# Design review of an antibody Fv against CsgC

Target, the curli assembly protein CsgC: MHTLLLLAALSNQITFTTTQQGDIYTVIPQVTLNEPCVCQVQILSVRDGVGGQSHTQQKQTLSLPANQPIELSRLSVNISSEDSVKIIVTVSDGQSLHLSQQWPPSAQ

Starting Fv: VH: QVQLVQSGAEVKKPGASVKVSCKASGYIFILYYINWVRQAPGQGLEWMGDIDPLSGITQYDKKFQGRVTMTRDTSISTAYMELSRLRSDDTAVYYCARSRNFGPGYGSMNVWGQGTTVTVSS VL: DIQMTQSPSFLSASVGDRVTITCRASQGISKNLAWYQQKPEKAPKRLIYAADKLTSGVPSRFSGSGSGTEFTLTISSLQPEDFATYYCQQYYSFPLTFGQGTKLEIK

The two are predicted to dock like this:
């Protein structure tokens, strides 16, 4: 009868954990879902720099549980002072669930 | 070659709006912020805001909040700044400038457009 | 907001002189500081970023130093083409802010 629960809504979201050692960044996208999903996960990495431009893509279908953050990948990227990089993560069930998020996040 | 090319000069009356364009070339548009910076005659540089072209998320200096709108069209690598309810003290050269959003030198602006003169007079 | 104050506002010097322009931040900004050169009727050009890193293509007579709240731009041997207005800019926090400028005239 005491129903004061944590009301931080569990929203479907993509988040990132980032660590850095020198020019090497470890980026770990994670997803938290309200309900279980057999979802397609796409991770697109786009780079522009002195050495040229590149695009890389990972696609996989994952069985994702609900109500906990799930690590989707571990990305190791070398980002020198002259490079710009974005990592774009998409999680979709092909129906109503479609999440997309970028790393680095947009400023403030 | 990396460049930003802006739309031409504008003359406006007080109360009107102006929309300045900034076309990018020679780089991957979605990977860099576009900043808008203005300079009134004989004055220094004033940052107005920026946009992340990938997400479309903007941030504005509080003095322009409610009057400025920054947008982009990624299909033509073009950013826009619209300033409404113009006043005579909005007379300035308006620059777009590219910055990184990550790593050393992020938030500094290495590539600038040529500037767009906006004159607001009654 | 972080206020940037440049000193001096106006400077006159001779070709060959060593010139120093200072910039003070109203709070610590680590090394998140850039220097720009602007000639009349031209867009600014970034000279220095990260307080002390030279932008590619900028002559080596330009250098920057400092961290925290106090920063300097130095021109080791002034050339006639260095006549311009110089701005510092912090990018530690938003809004991004510029110093008021230092106008450098060549004697």
């Amino acid at each position: 009868m005491h129903t004061l629960l944590l009301l931080a809504a569990l929203s479907n979201q993509i988040t990132f954990t980032t660590t850095q050692q020198g020019d090497i960044y470890t980026v770990i996208p994670q997803v938290t879902l309200n309900e279980p999903c057999v979802c397609q996960v796409q991770i697109l990495s786009v780079r522009d720099g002195v050495g040229g431009q590149s695009h890389t893509q990972q696609k996989q279908t994952l069985s994702l549980p609900a109500n906990q953050p799930i690590e989707l990948s571990r990305l190791s990227v070398n980002i020198s002072s002259e490079d710009s990089v974005k990592i774009i993560v998409t999680v979709s069930d092909g129906q109503s669930l479609h999440l997309s998020q970028q790393w680095p996040p947009s400023a403030q | 070659q990396v460049q930003l090319v802006q739309s031409g000069a504008e003359v406006k009356k007080p109360g009107a709006s102006v929309k300045v364009s900034c076309k990018a070339s020679g780089y991957i548009f979605i990977l860099y912020y576009i900043n808008w910076v203005r300079q009134a005659p004989g004055q220094g540089l004033e940052w107005m805001g920026d946009i992340d072209p990938l997400s479309g998320i903007t941030q504005y200096d509080k003095k322009f909040q409610g009057r400025v709108t920054m947008t982009r069209d990624t299909s033509i690598s073009t950013a826009y700044m619209e300033l409404s309810r113009l006043r005579s003290d909005d007379t300035a050269v308006y620059y777009c400038a590219r910055s990184r959003n990550f790593g050393p030198g992020y938030g500094s602006m290495n590539v600038w457009g040529q500037g767009t003169t906006v004159t607001v007079s009654s | 907001d972080i206020q940037m104050t440049q000193s001096p506002s106006f400077l006159s010097a001779s070709v060959g002189d060593r010139v120093t322009i200072t910039c003070r931040a109203s709070q610590g900004i680590s090394k998140n500081l850039a220097w720009y050169q602007q000639k009349p009727e031209k867009a600014p050009k970034r000279l220095i970023y990260a307080a002390d890193k030279l932008t590619s293509g900028v002559p080596s007579r330009f250098s920057g130093s400092g961290s925290g709240t106090e920063f300097t731009l130095t021109i080791s041997s002034l050339q006639p083409e260095d006549f311009a207005t110089y701005y510092c800019q912090q990018y530690y926090s938003f809004p991004l802010t510029f110093g008021q400028g230092t106008k450098l005239e060549i004697k």

The site spanned CsgC strands carrying Tyr25, Val46 to Asp48, Ser84 to Ile88, Gln102 and Trp103, together with the Ile79 to Asp83 loop and the Pro104 to Gln108 tail. Binder residues are marked VH or VL and numbered sequentially along each chain; unmarked residues belong to CsgC. All structures and binding effects here were computed, not measured.

## 1. VH Phe102 to Ile

Changing VH Phe102 to Ile in CDR-H3 was predicted to boost binding over the start. Both side chains lay against Tyr25, Ile79, Trp103 and Pro104, but Glu82 now gained packing from VH Arg100 and a salt bridge with VL Arg46. The smaller hydrophobe may have let the loop settle better. This candidate became the running best.

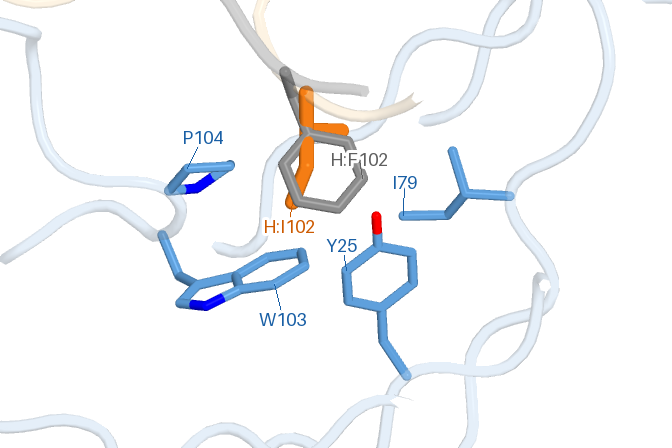
VH Phe102 to Ile, with the old side chain gray, the new one orange, and target Tyr25, Ile79, Trp103 and Pro104 blue. In every panel, a dashed line is a polar contact in that particular model; only those that persist from model to model count as bonds in the text.

## 2. VH Tyr33 to Ile and VH Leu54 to Glu

These CDR-H1 and CDR-H2 edits were predicted to be very damaging and were dropped. VH Tyr33 had hydrogen-bonded to the Ala107 backbone, while VH Leu54 had rested against Lys86, Ile88 and Gln102. No reliable pose emerged. Losing that bond or placing a charge beside nonpolar Ile88 could have been costly.

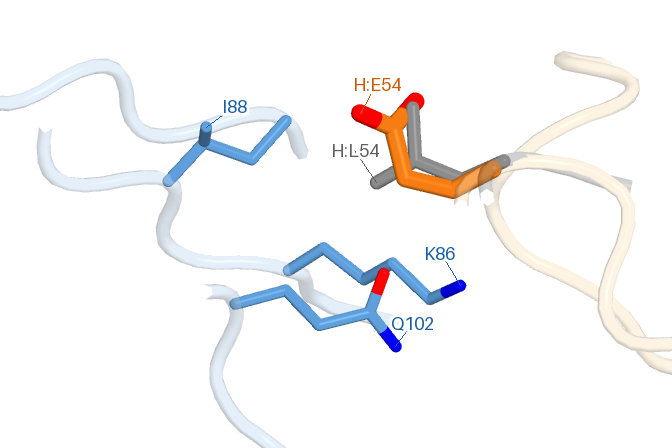
VH Leu54 to Glu beside target Lys86, Ile88 and Gln102.

## 3. VH Leu54 to Phe and VH Arg100 to Lys

This pair left predicted binding about the same and was not adopted. VH Phe54 kept the leucine's three partners. In CDR-H3, VH Lys100 bonded to the backbone of Ser80 and Asp83 instead of Ser81 and Asp83, suggesting that another long, positive donor could serve, although the Glu82 salt bridge was lost.

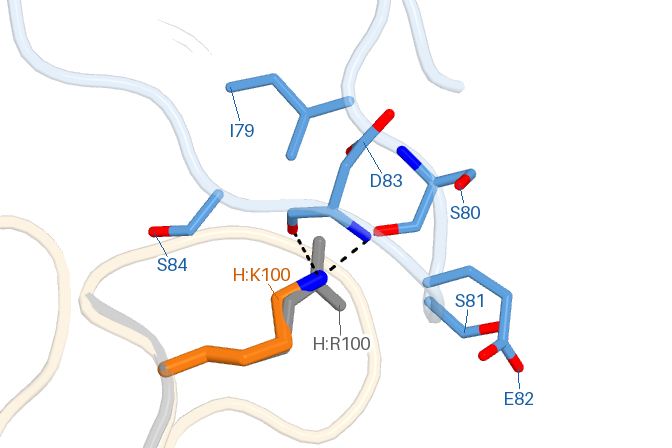
VH Arg100 to Lys beside target Ile79 through Ser84.

## 4. VH Leu31 to Phe and VH Asn101 to Met

The calculation strongly disfavored this candidate, so the running best stood. VH Leu31 had nestled among Val46, Arg47, Asp48, Ser84 and Lys86, and VH Asn101 had hydrogen-bonded to Ser84 and the Val85 backbone. Without a dependable pose, crowding by the larger side chains remained only a possible explanation.

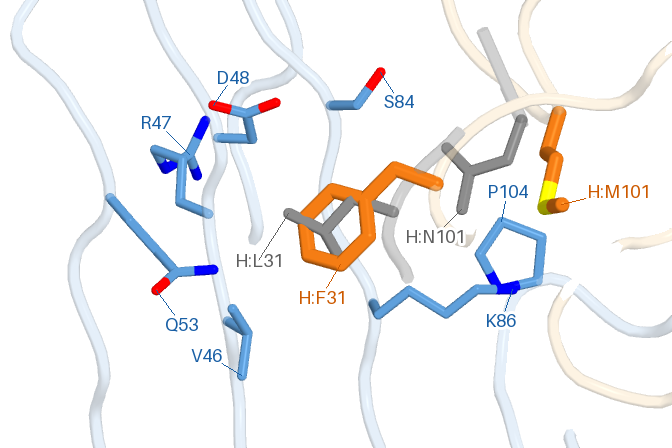
VH Leu31 to Phe and VH Asn101 to Met near target Val46, Asp48, Ser84 and Lys86.

## 5. VH Leu54 to Gly and VH Ile102 to Phe

Predicted binding was far weaker with these edits, and neither was kept. The complex could not be modelled with confidence. Glycine removed the side chain that had covered Lys86, Ile88 and Gln102, plausibly the larger cost, since VH Phe102 had fitted against Tyr25 and Trp103 in the start.

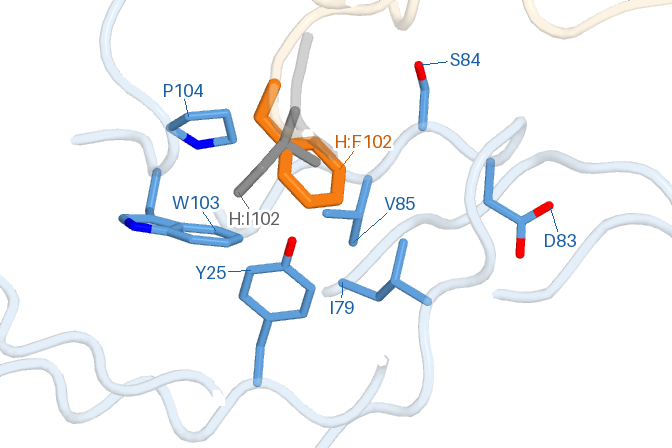
VH Ile102 to Phe among target Tyr25, Ile79, Trp103 and Pro104.

## 6. VH Ile28 to Asn

This CDR-H1 edit was predicted to be tolerated, without displacing the running best. Asparagine gave up packing against Val46 and Gln53 but kept the bond from its own backbone to Asp48. Hydrophobic contact at this position therefore seemed dispensable.

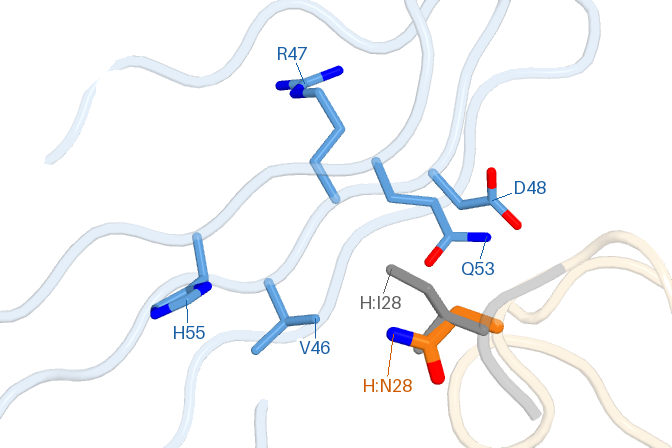
VH Ile28 to Asn near target Val46, Asp48 and Gln53.

## 7. VH Tyr32 to His

Histidine at this CDR-H1 position was computed to be roughly neutral and was not retained. Tyrosine had touched Asp48 and Ser84 and bonded to the Asp48 backbone. Histidine instead hydrogen-bonded to Ser84, perhaps offsetting the bonds that VH Leu31 and VH Asn101 lost to that serine.

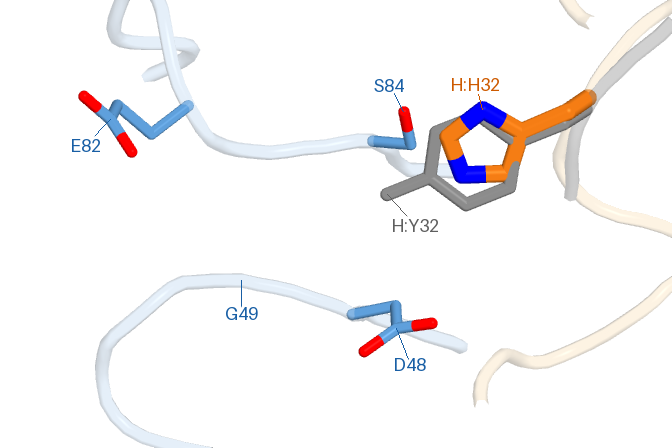
VH Tyr32 to His beside target Asp48 and Ser84.

## 8. VH Ser55 to Thr and VH Asn101 to Trp

Together these edits were predicted to diminish binding sharply and were set aside. In CDR-H2, VH Thr55 lost the serine's hydrogen bond to Ser106. VH Trp101 exchanged the bonds to Ser84 and Val85 for packing along Pro104 to Ala107 and a bond to the Pro105 backbone. VH Asp52 and VH Leu54 also lost some packing, so the new tail contacts apparently could not repay the wider disturbance.

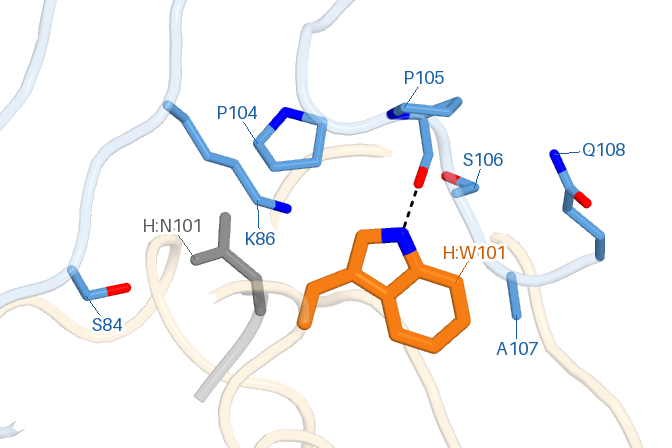
VH Asn101 to Trp with target Ser84, Lys86 and Pro104 through Gln108.

## 9. VH Gln59 to Met and VH Tyr106 to Ala

This combination was computed to be favorable and became the running best. In CDR-H2, VH Gln59 had only grazed Ala107 and Gln108, whereas methionine packed against Gln108. In CDR-H3, VH Tyr106 had brushed Ala107, and alanine made no lasting contact. VH Arg100 and VH Asn101 gained hydrogen bonds to Ile79 and Ser84, respectively. Better tail packing, a less crowded CDR-H3, or both may have helped.

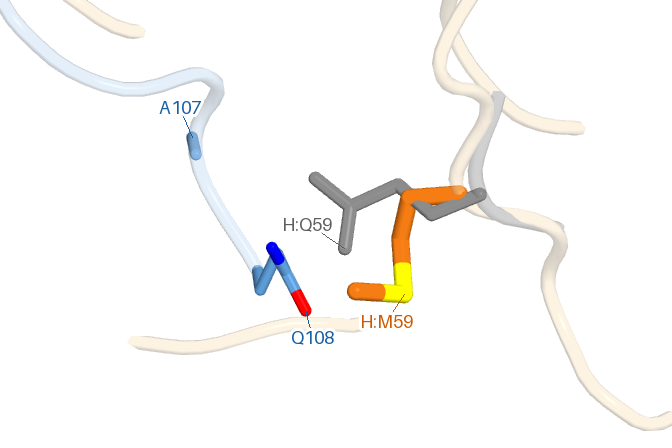
VH Gln59 to Met beside target Ala107 and Gln108.

## 10. VH Leu31 to Asp and VH Ile102 to Thr

These edits were computed to be highly unfavorable and were discarded. No trustworthy pose was obtained. Aspartate may have been repelled by Asp48, which the leucine had touched, while threonine would have brought a hydroxyl to the largely nonpolar patch of Tyr25, Trp103 and Pro104.

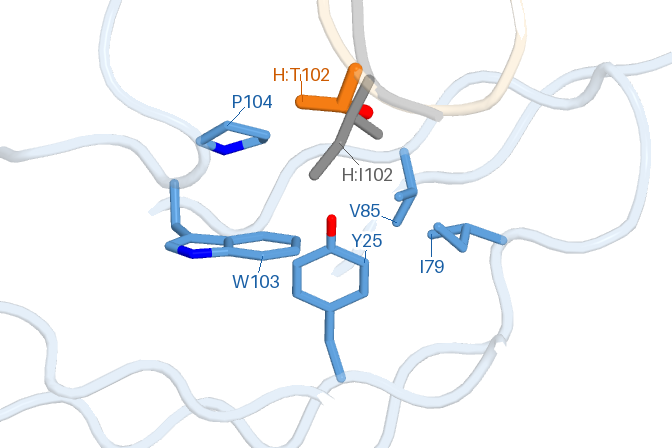
VH Ile102 to Thr, laid onto the earlier design's pose, near target Tyr25, Trp103 and Pro104.

## 11. VH Leu31 to His and VH Tyr33 to Asn

With both CDR-H1 edits, predicted binding was much weaker, leaving the running best unchanged. The binding geometry was again uncertain. A polar ring may have fitted poorly into the leucine's place between Val46 and Lys86, and the shorter asparagine probably could not reach the Ala107 backbone.

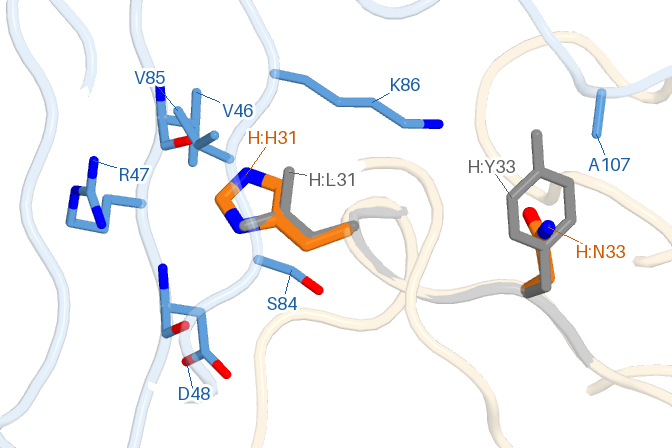
VH Leu31 to His and VH Tyr33 to Asn, overlaid on the earlier design's pose, near target Val46, Asp48, Lys86 and Ala107.

## 12. VH Leu54 to Tyr and VH Arg100 to Trp

The calculation disfavored this pair, and it was not carried forward. VH Tyr54 preserved the leucine's contacts. VH Trp100 leaned on Ser81 and Glu82 but made none of the arginine's bonds to the backbone of Ile79, Ser81 and Asp83, and the Glu82 salt bridge disappeared. Packing seemed a poor substitute for hydrogen bonding at this loop.

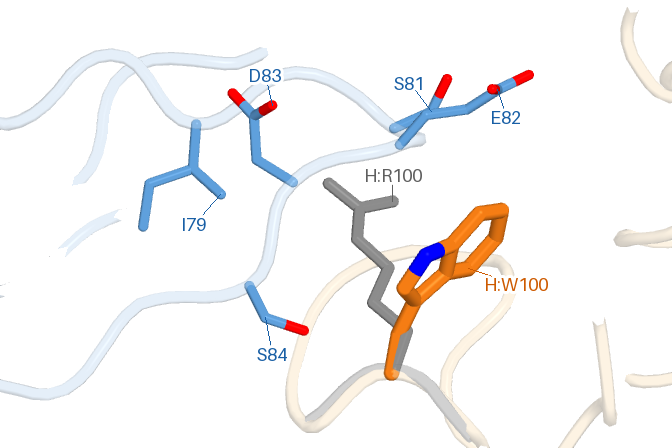
VH Arg100 to Trp beside target Ile79, Ser81, Glu82 and Asp83.

## 13. VH Tyr33 to Arg and VH Ile57 to Tyr

These edits were predicted to be tolerated, with no clear gain, and were not kept. VH Arg33 bonded to the backbone of Ser106 rather than Ala107. In CDR-H2, VH Tyr57 extended the isoleucine's Ser106 contact to Ala107, but VH Met59 lost its contact with Gln108. Gains and losses along the tail may have cancelled.

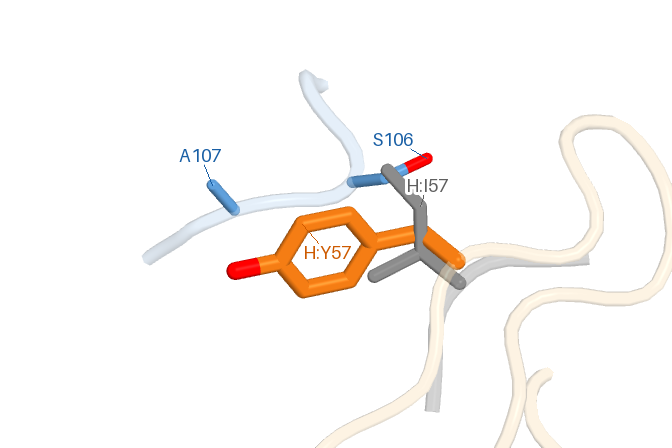
VH Ile57 to Tyr beside target Ser106 and Ala107.

## 14. VH Tyr33 to Asn and VH Asn101 to Pro

This candidate was predicted to be advantageous and became the running best. VH Asn33 made no steady contact, giving up the Ala107 bond, and VH Pro101 traded the bonds to Ser84 and Val85 for packing against target Pro104. The contacts alone did not explain the gain, though proline may have stiffened CDR-H3 in a suitable shape. Because VH Asn33 also appeared in candidate 11, VH His31 became the likelier cause of that setback.

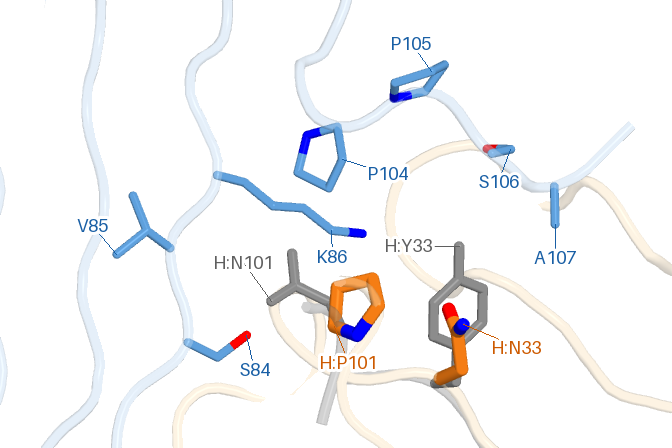
VH Asn101 to Pro and VH Tyr33 to Asn near target Ser84, Val85, Pro104 and Ala107.

## 15. VH Ile28 to Thr

Threonine here left predicted binding essentially unchanged and was not adopted. It kept its backbone bond to Asp48 and replaced the isoleucine's packing with hydrogen bonds to Asp48 and Gln53, while VL Tyr49 lost contact with Ser81. The position again appeared to accept a polar side chain.

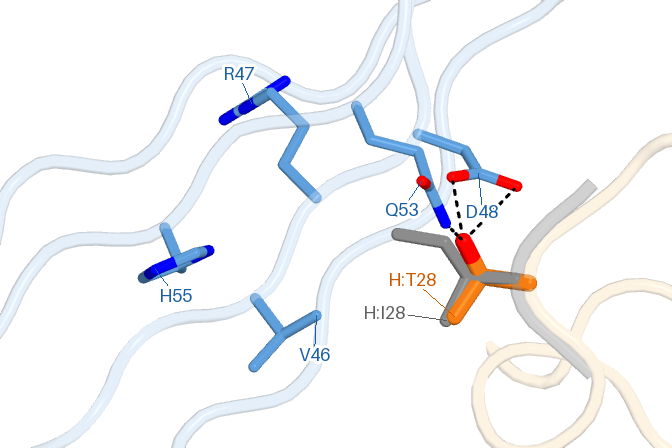
VH Ile28 to Thr near target Val46, Asp48 and Gln53.

## The overall best and what CsgC wants

Candidate 14 was the overall best, with predicted binding far stronger than the start. It carried VH Tyr33 to Asn, VH Gln59 to Met, VH Asn101 to Pro, VH Phe102 to Ile and VH Tyr106 to Ala, and its interface was modelled with confidence.

Final Fv: VH: QVQLVQSGAEVKKPGASVKVSCKASGYIFILYNINWVRQAPGQGLEWMGDIDPLSGITMYDKKFQGRVTMTRDTSISTAYMELSRLRSDDTAVYYCARSRPIGPGAGSMNVWGQGTTVTVSS VL: DIQMTQSPSFLSASVGDRVTITCRASQGISKNLAWYQQKPEKAPKRLIYAADKLTSGVPSRFSGSGSGTEFTLTISSLQPEDFATYYCQQYYSFPLTFGQGTKLEIK

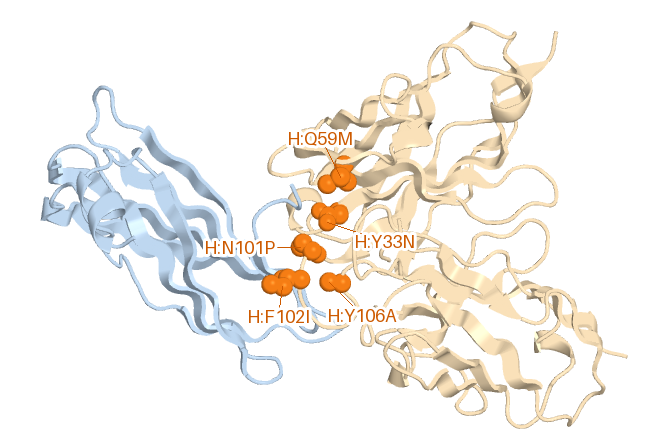
The final complex, with CsgC pale blue, the Fv pale orange and side chains that differ from the start as orange spheres.

The predictions favored medium-sized hydrophobes on the strands: VH Leu31 between Val46 and Lys86, VH Leu54 over Ile88, and VH Ile102 against Tyr25 and Trp103. The Ser80 to Asp83 loop appeared to want a long, positive hydrogen-bond donor such as VH Arg100, with VL Tyr49 assisting at Ser81. VH Asp52, never varied, paired with Lys86, while VH Ser55, VH Ile57, VH Met59, VH Pro101 and VL Phe94 held the tail through polar and nonpolar contacts. VH positions 28, 32 and 33 offered more freedom.

The predictions argued against aromatic or charged residues at VH 31, glycine or glutamate at VH 54, tryptophan at VH 100, bulky residues at VH 101, and phenylalanine or threonine at VH 102. Except for VH Phe102, these cautions came from paired edits and remained inferences about the individual positions.